The most distinctive residue at this site is a glutamate that offers a binder both an acidic side chain and an exposed stretch of strand backbone. It belongs to the gliding motility-associated lipoprotein GldH from Morganellaceae, possibly shown here as a single domain. Our binder is a 119-residue nanobody.

Target: MNNERIAFIHPYNPDSDEQPLLVFECEELPFIVDFHFKVFMINLKHDEPYYIQSQLFRVTDSNQTEVCDKKGFWMKTEDTQGKPDDIAASIRLSFLKSMFSYEGTYFVRTGILVNNEEIDGNEAYFKVSLVNE

Starting nanobody: QVKLQESGGGLVQPGGSLRLSCASSVPDFSKYNFGWYRQAPGKQRELVAGITNGGGALYADSVKGRFTISRDDAKNTVFLQMNSLTTEDTAVYYCNAVRLTGSRFYFYWGQGTQVTVSS

Backbone model:
Amino acid sequence: MNNERIAFIHPYNPDSDEQPLLVFECEELPFIVDFHFKVFMINLKHDEPYYIQSQLFRVTDSNQTEVCDKKGFWMKTEDTQGKPDDIAASIRLSFLKSMFSYEGTYFVRTGILVNNEEIDGNEAYFKVSLVNE
Amino acid sequence: QVKLQESGGGLVQPGGSLRLSCASSVPDFSKYNFGWYRQAPGKQRELVAGITNGGGALYADSVKGRFTISRDDAKNTVFLQMNSLTTEDTAVYYCNAVRLTGSRFYFYWGQGTQVTVSS
Repeated sequence: MNNERIAFIHPYNPDSDEQPLLVFECEELPFIVDFHFKVFMINLKHDEPYYIQSQLFRVTDSNQTEVCDKKGFWMKTEDTQGKPDDIAASIRLSFLKSMFSYEGTYFVRTGILVNNEEIDGNEAYFKVSLVNE
Repeated sequence: QVKLQESGGGLVQPGGSLRLSCASSVPDFSKYNFGWYRQAPGKQRELVAGITNGGGALYADSVKGRFTISRDDAKNTVFLQMNSLTTEDTAVYYCNAVRLTGSRFYFYWGQGTQVTVSS
């Protein structure tokens, strides 16, 4: 039984204090930027190879639309606390060259995979709002 | 005062090439994302190409393979190399700079440069 969890995820501005962001304001659409978010995980195992994959979506009337292709990478963690099955970690991730074409509700979804099976997943919702001032 | 100035537009025959430049006075140039947009008469302005501060480039399908965006952070300049031009590429081309400050993306626009492709 796998106890690894994505505890929470939030967008952030890499050029600031990395506080969670909920609403991104913009003056015009469309535009291309790099989108940055942090993923917080608990109960990771020492030296266990995890595949972490994320994808960014826009919520639509009928479903959801992919903003970019799914991305993934391998990671391991190292126990520094004497608790090899109880490691907490955070990672900084980004989607390079994300195109934002619409205001509305978005979410980023991240999953943890072991042996090609997603053992846990979570998402974070945020807004893109067109403003005139 | 932040300013962007496009140059390199002009008249060119179909199949020809042009290179647009966008000189920028934005502070911390390397932190900005840049885009090239175009607007033909009677049409909405459309994104043509973008390059982020992380260095990734994205292109509209209509120009993919023909146009190349690049940036020279040392010279505070963004470029758009346009090859194999057709009459449908005729438009005013604008560059912009975009940066997230706090939770808001701020935009700075150039005045535009005319590109005319005609036989």

Every structure and every effect on binding here is a computational call, not a measurement. Numbering runs sequentially along each chain rather than following an antibody scheme.

That glutamate is Glu25, and the nanobody's CDR3 loop pairs with its backbone. CDR1 reaches the target's Asp15, CDR2 meets its Asp34, and the framework lies against its Glu28 and Pro30. Each design is compared with the parent, the best sequence so far. Swapped residues are always the binder's, and the residues they touch are the target's.

## Design 1: positions 52 and 104

The swaps are Thr52 to Ser and Arg104 to Pro. Thr52 rests against Ile32, Val33 and Lys97 and hydrogen-bonds to Asp34, while Arg104 forms a salt bridge with Glu27.

The pair is predicted to be very damaging, and no reliable pose emerges. Serine lacks a packing methyl, and proline removes a charge and constrains the backbone. Either could be responsible.

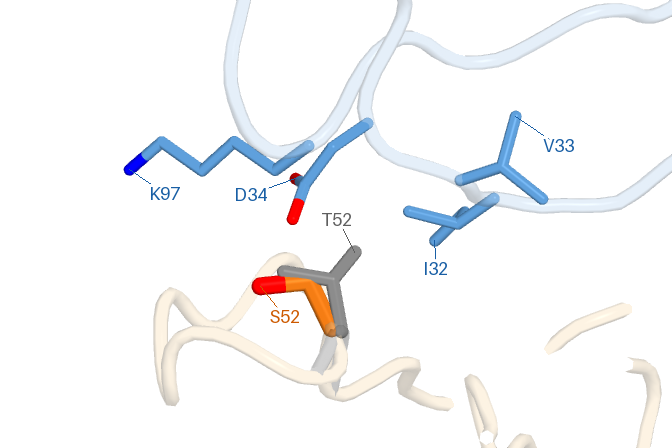
Thr52 to Ser on the parent's pose, with the old side chain gray, the new one orange, and target residues Ile32, Val33, Asp34 and Lys97 blue. Dashes in these pictures mark polar contacts in a single prediction; a bond that most other predictions lack is treated as absent in the text.

## Design 2: positions 102, 103 and 107

Gly102 goes to Leu, Ser103 to Asn and Phe107 to Glu. The first two make backbone hydrogen bonds to Asn13 and Glu25, respectively. Phe107 covers the target's Cys26, Glu27, Glu28 and Phe31.

This design comes out far behind in the prediction, with its placement uncertain. Putting an acid beside two target glutamates is a plausible cause.

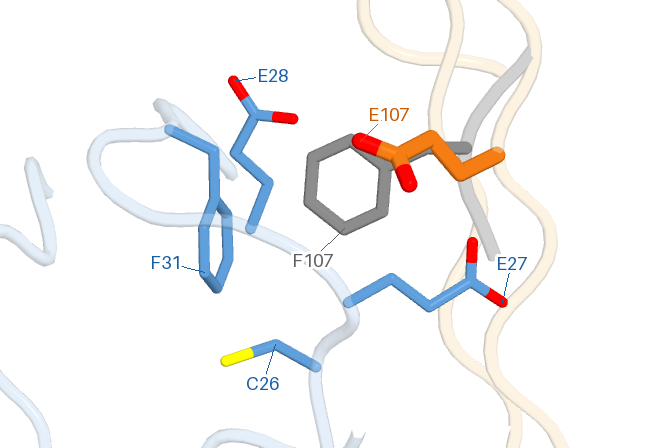
Phe107 to Glu on the parent's pose, beside the target's Cys26, Glu27, Glu28 and Phe31.

## Design 3: positions 33, 99 and 102

Next come Asn33 to Phe, Arg99 to Lys and Gly102 to His. Asn33 touches Val33, Arg99 grazes Asp15, and Gly102 bonds to Asn13.

The swaps are expected to hurt. Phe33 additionally reaches Asp34, His102 keeps the backbone bond, and the binder's Ser103 gains contacts with Leu21 and Val23. Only the faint contact at 99 disappears, which hardly explains the decline.

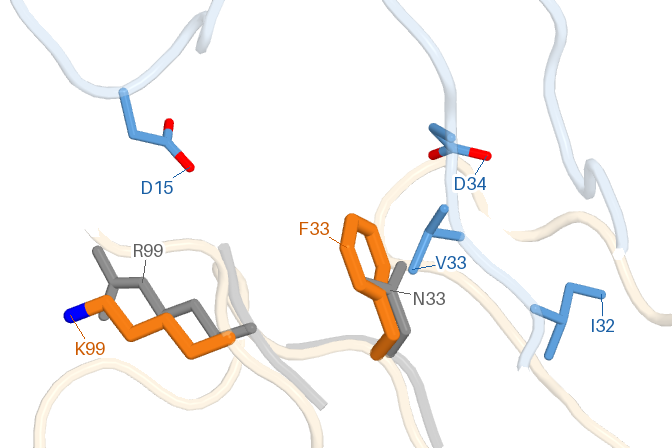
Asn33 to Phe and Arg99 to Lys, with the target's Asp15, Ile32, Val33 and Asp34.

## Design 4: positions 99, 102 and 103

Arg99 to Ser joins Gly102 to Asn and Ser103 to His. The old residues brush Asp15, bond to Asn13 and pair with Glu25, in that order.

The prediction puts this far behind. Both backbone bonds survive and His103 leans on Glu25, though Ser99 has no stable partner. Perhaps the loop needs glycine's flexibility at 102.

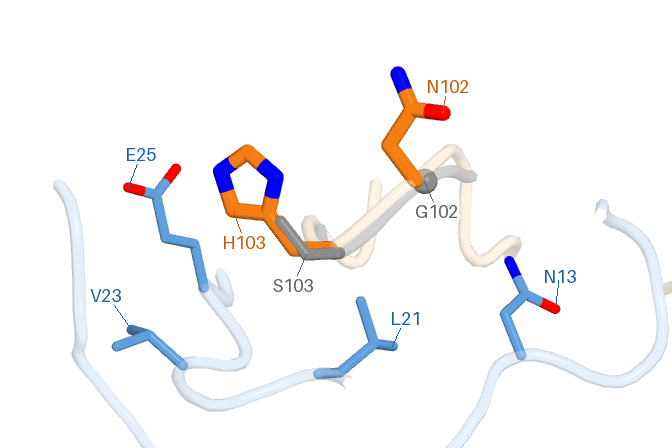
Ser103 to His and Gly102 to Asn near the target's Asn13, Leu21, Val23 and Glu25.

## Design 5: positions 52, 103 and 106

Thr52, the partner of Asp34, becomes Asn. Ser103 on Glu25 becomes Asp, and Tyr106, which skims Glu27, becomes Arg.

Together they are expected to hurt badly, and the model finds no convincing arrangement. Asp103 may repel Glu25, or Asn52 may fit poorly where branched threonine sat.

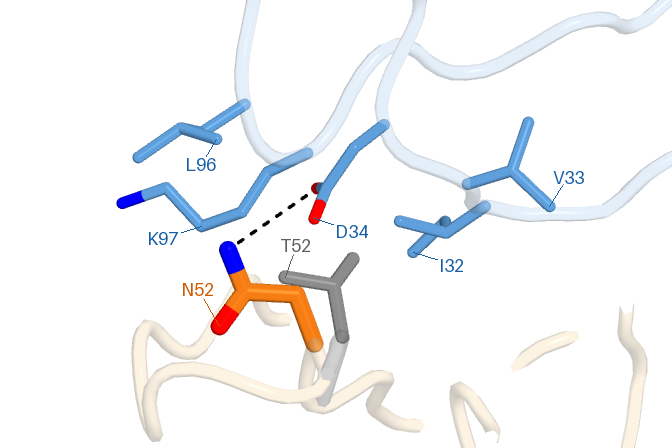
Thr52 to Asn among the target's Ile32, Val33, Asp34, Leu96 and Lys97.

## Design 6: positions 31, 104 and 106

Here we have Lys31 to Asn, Arg104 to Glu and Tyr106 to His. Lys31 and Arg104 form salt bridges with Asp15 and Glu27, respectively, and Tyr106 lightly touches Glu27.

Predicted damage is severe, with no trustworthy pose. Reversing the charge at 104, amid Glu25, Glu27 and Glu133, is the likeliest problem.

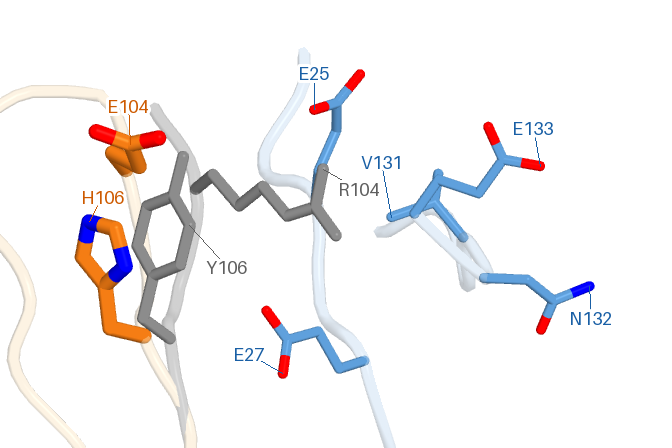
Arg104 to Glu and Tyr106 to His on the parent's pose, near the target's Glu25, Glu27 and Glu133.

## Design 7: positions 33, 99 and 103

This design combines Asn33 to Phe, Arg99 to Asn and Ser103 to His, at residues that meet Val33, Asp15 (faintly) and Glu25.

It comes out behind in the prediction. His103 adds a hydrogen bond to Glu25, Phe33 reaches Asp34, and Asn99 has no lasting contact. The mostly richer contacts leave the result unexplained.

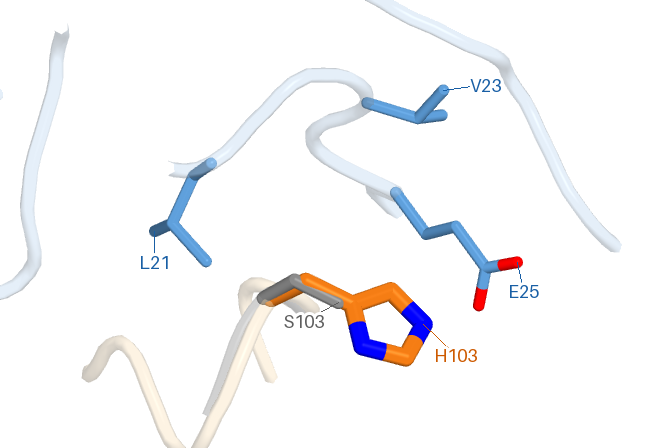
Ser103 to His beside the target's Leu21, Val23 and Glu25.

## Design 8: positions 54, 101 and 103

Gly54 goes to Lys, Thr101 to Ser and Ser103 to Thr. Gly54 bonds to Asp34 through its backbone, Thr101 grazes Asn13, and Ser103 pairs with Glu25.

The set is predicted to be highly damaging and yields no dependable pose. Lysine may be too long for 54, or branching may be awkward at 103.

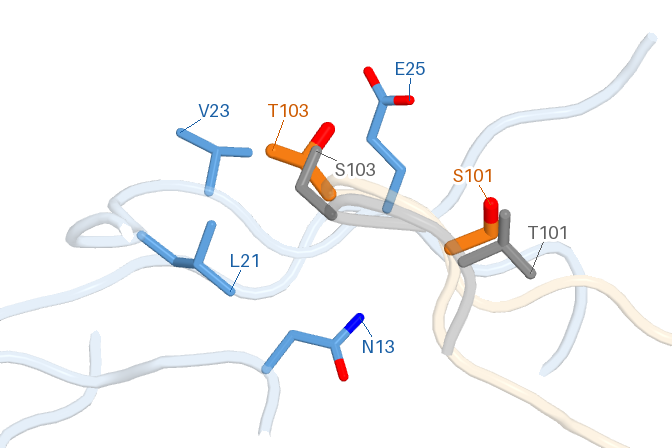
Ser103 to Thr and Thr101 to Ser, with the target's Asn13, Leu21, Val23 and Glu25.

## Design 9: positions 33, 104 and 105

Asn33 to His and Arg104 to Leu alter the partners of Val33 and Glu27. Phe105 to Thr replaces a ring nestled among the target's Phe24, Cys26, Phe31 and Val33.

This falls far behind in the prediction, without a credible pose. Threonine probably cannot cover that hydrophobic patch, and leucine cannot form a salt bridge.

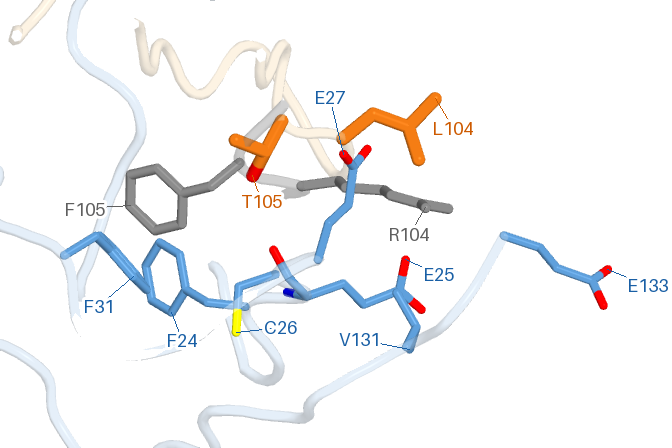
Phe105 to Thr and Arg104 to Leu on the parent's pose, by the target's Phe24, Cys26, Glu27 and Phe31.

## Design 10: positions 31 and 54

Lys31 to Phe changes the salt-bridge partner of Asp15, and Gly54 to Ser adds a side chain where the backbone bonds to Asp34.

The pair is predicted to be tolerated, about level with the parent, which stays. The new ring still touches Asp15, while Ser54 adds a hydrogen bond to Asp34 and contacts Leu96. Those gains may offset the lost salt bridge.

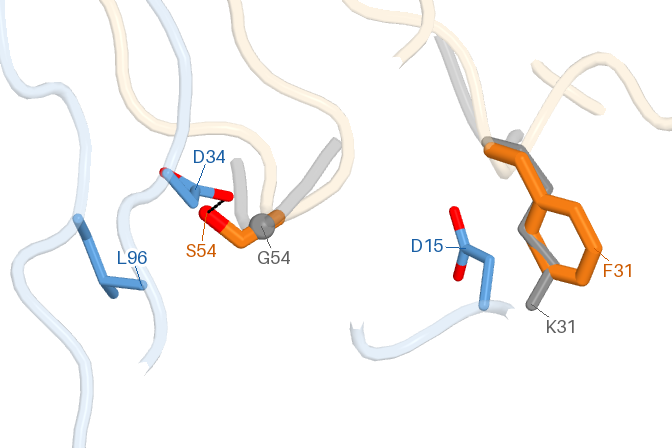
Gly54 to Ser and Lys31 to Phe, with the target's Asp15, Asp34 and Leu96.

## Design 11: positions 33, 102 and 103

Asn33, against Val33, becomes Trp. Gly102 and Ser103, backbone partners of Asn13 and Glu25, become Ser and Phe.

These swaps are expected to hurt a great deal, and the pose is unresolved. Enlarging all three residues may crowd the interface.

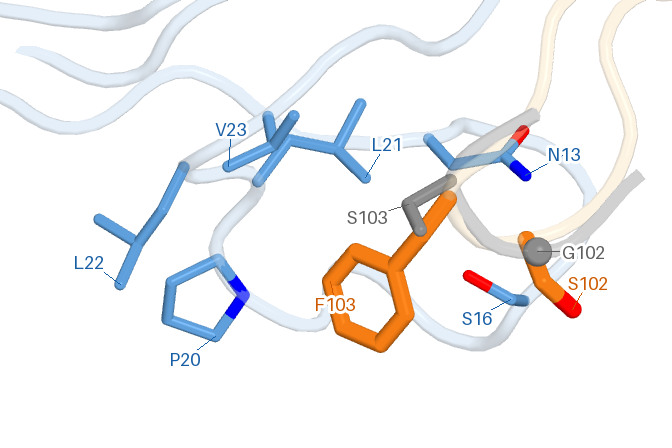
Ser103 to Phe and Gly102 to Ser near the target's Asn13, Leu21 and Val23.

## Design 12: positions 31, 103 and 106

The swaps are Lys31 to Tyr, Ser103 to Thr and Tyr106 to Trp, at residues facing Asp15, Glu25 and Glu27.

The combination is predicted to be damaging. Thr103 keeps the backbone pairing, but Tyr31 only skims Asp15, Trp106 has no steady contact, and the binder's Leu47 loses Ile32. These small losses may add up.

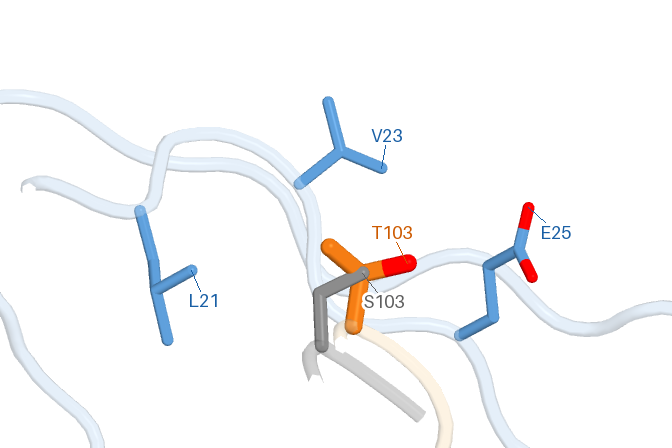
Ser103 to Thr beside the target's Leu21, Val23 and Glu25.

## Design 13: positions 103 and 105

Ser103 to Asn comes with Phe105 to Tyr. Both old residues pair with Glu25's backbone, and Phe105 covers the patch around Phe24.

This design comes out ahead in the prediction and becomes the parent. Tyr105 keeps the ring's contacts, and Asn103 adds a hydrogen bond to Val23's backbone, plausibly securing the strand pairing. Design 2 also had Asn103, so its trouble probably came from its other swaps.

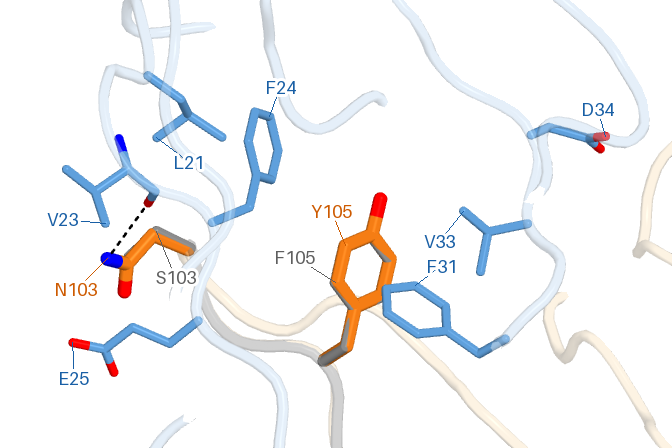
Phe105 to Tyr and Ser103 to Asn, with the target's Val23, Phe24, Glu25 and Phe31.

## Design 14: positions 53, 54 and 106

Asn53 goes to Asp, Gly54 to Ser and Tyr106 to His. Asn53 brushes Asp34, Gly54 bonds to it, and Tyr106 grazes Glu27.

The trio is predicted to be advantageous and is carried forward. Ser54 hydrogen-bonds to Asp34, and His106 to Glu27. These bonds may outweigh the like charge that Asp53 places near Asp34, though no swap is tested alone.

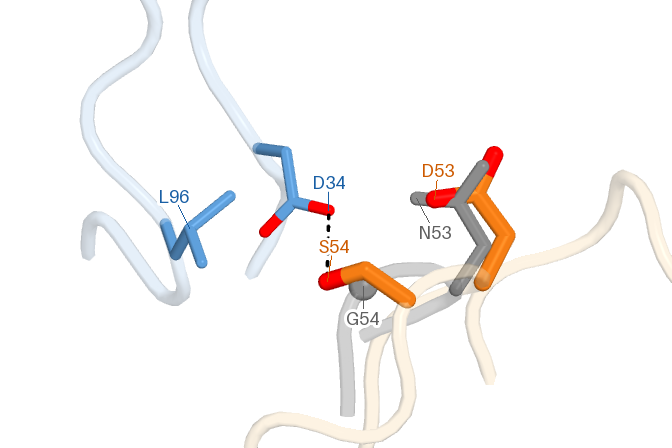
Gly54 to Ser and Asn53 to Asp near the target's Asp34 and Leu96.

## Design 15: positions 33, 56 and 58

Now come Asn33 to Ser, Gly56 to Ala and Leu58 to Gly. Asn33 touches Val33, Gly56 skims Lys97, and Leu58 lies on Ile32 and Met99.

The swaps are expected to help, giving a new parent. Ala56 settles against Leu96 and Lys97, while Ser33 and Gly58 make only faint contacts. The binder's Tyr37 gains Glu28 and its Phe107 loses Cys26. Less bulk at 33 and 58 may let the nanobody seat better.

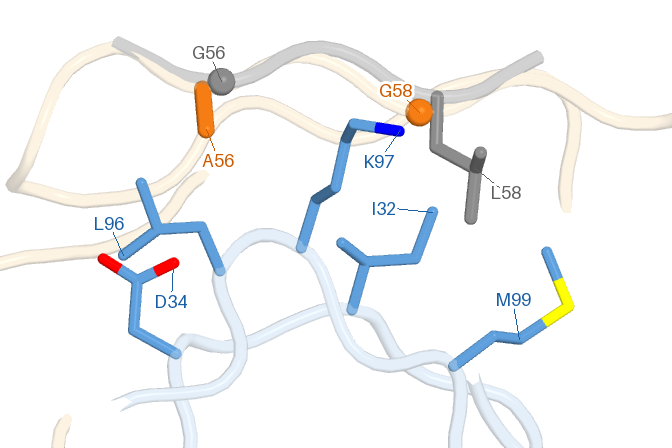
Leu58 to Gly and Gly56 to Ala, with the target's Ile32, Leu96, Lys97 and Met99.

## Design 16: positions 31, 101 and 105

Lys31 to Phe, Thr101 to Ile and Tyr105 to Phe change the residues that bridge to Asp15, graze Asn13 and cover the Phe24 patch.

They are predicted to be tolerated, with no clear gain, so the parent stays. The binder's Phe31 loses Asp15, Ile101 still grazes Asn13, and Phe105 keeps tyrosine's contacts. Neither that salt bridge nor the hydroxyl appears essential.

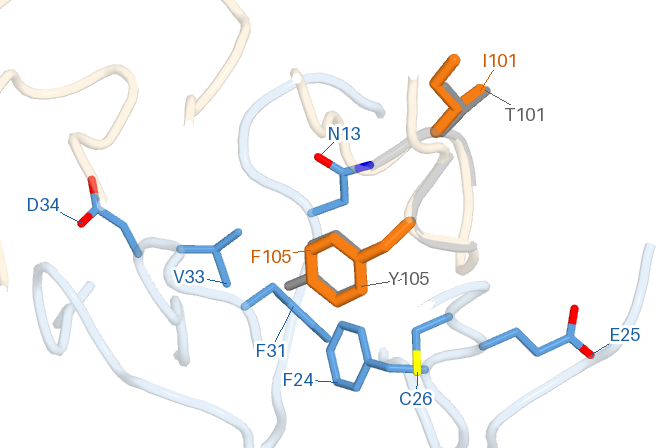
Tyr105 to Phe and Thr101 to Ile, with the target's Asn13, Phe24, Cys26 and Phe31.

## What this target wants

The best overall is design 15, which includes the swaps from designs 13 and 14. It comes out far ahead of the start in the prediction, with a confidently modelled interface.

Final nanobody: QVKLQESGGGLVQPGGSLRLSCASSVPDFSKYSFGWYRQAPGKQRELVAGITDSGAAGYADSVKGRFTISRDDAKNTVFLQMNSLTTEDTAVYYCNAVRLTGNRYHFYWGQGTQVTVSS

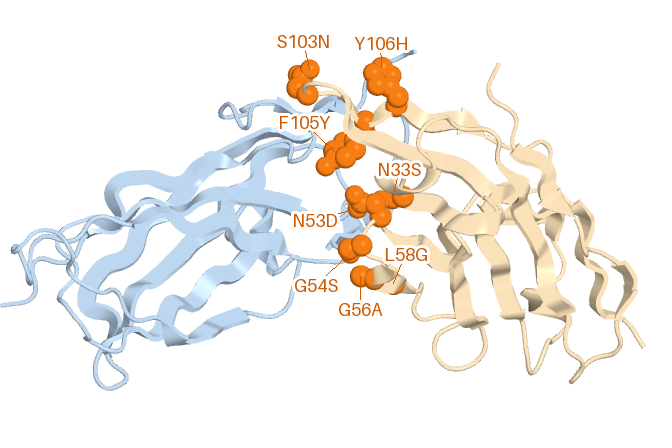
The final complex, with the target pale blue, the binder pale orange and side chains that differ from the start as orange spheres.

The predictions favor a CDR3 that pairs with the target's Glu25 backbone. On the binder, that means glycine at 102, asparagine at 103 to reach Val23, and aromatic rings at 105 and 107 over the hydrophobic patch. Arg104 and His106 suit the neighboring acids, with Arg104 bridging to both Glu27 and Glu133.

In CDR2, the modelled interface favors Thr52 and Ser54 bonding to the target's Asp34, and Ala56 against its Leu96 and Lys97. Small residues suit binder positions 33 and 58. The framework's Tyr37, Arg45, Leu47 and Trp109, never varied, hold the target's Glu28 to Ile32 stretch.

The predictions argue against acids at 103, 104 or 107, rings at 33, and replacing Thr52, Gly102 or Arg104. Because every design changes several residues, these preferences remain inferences from combinations.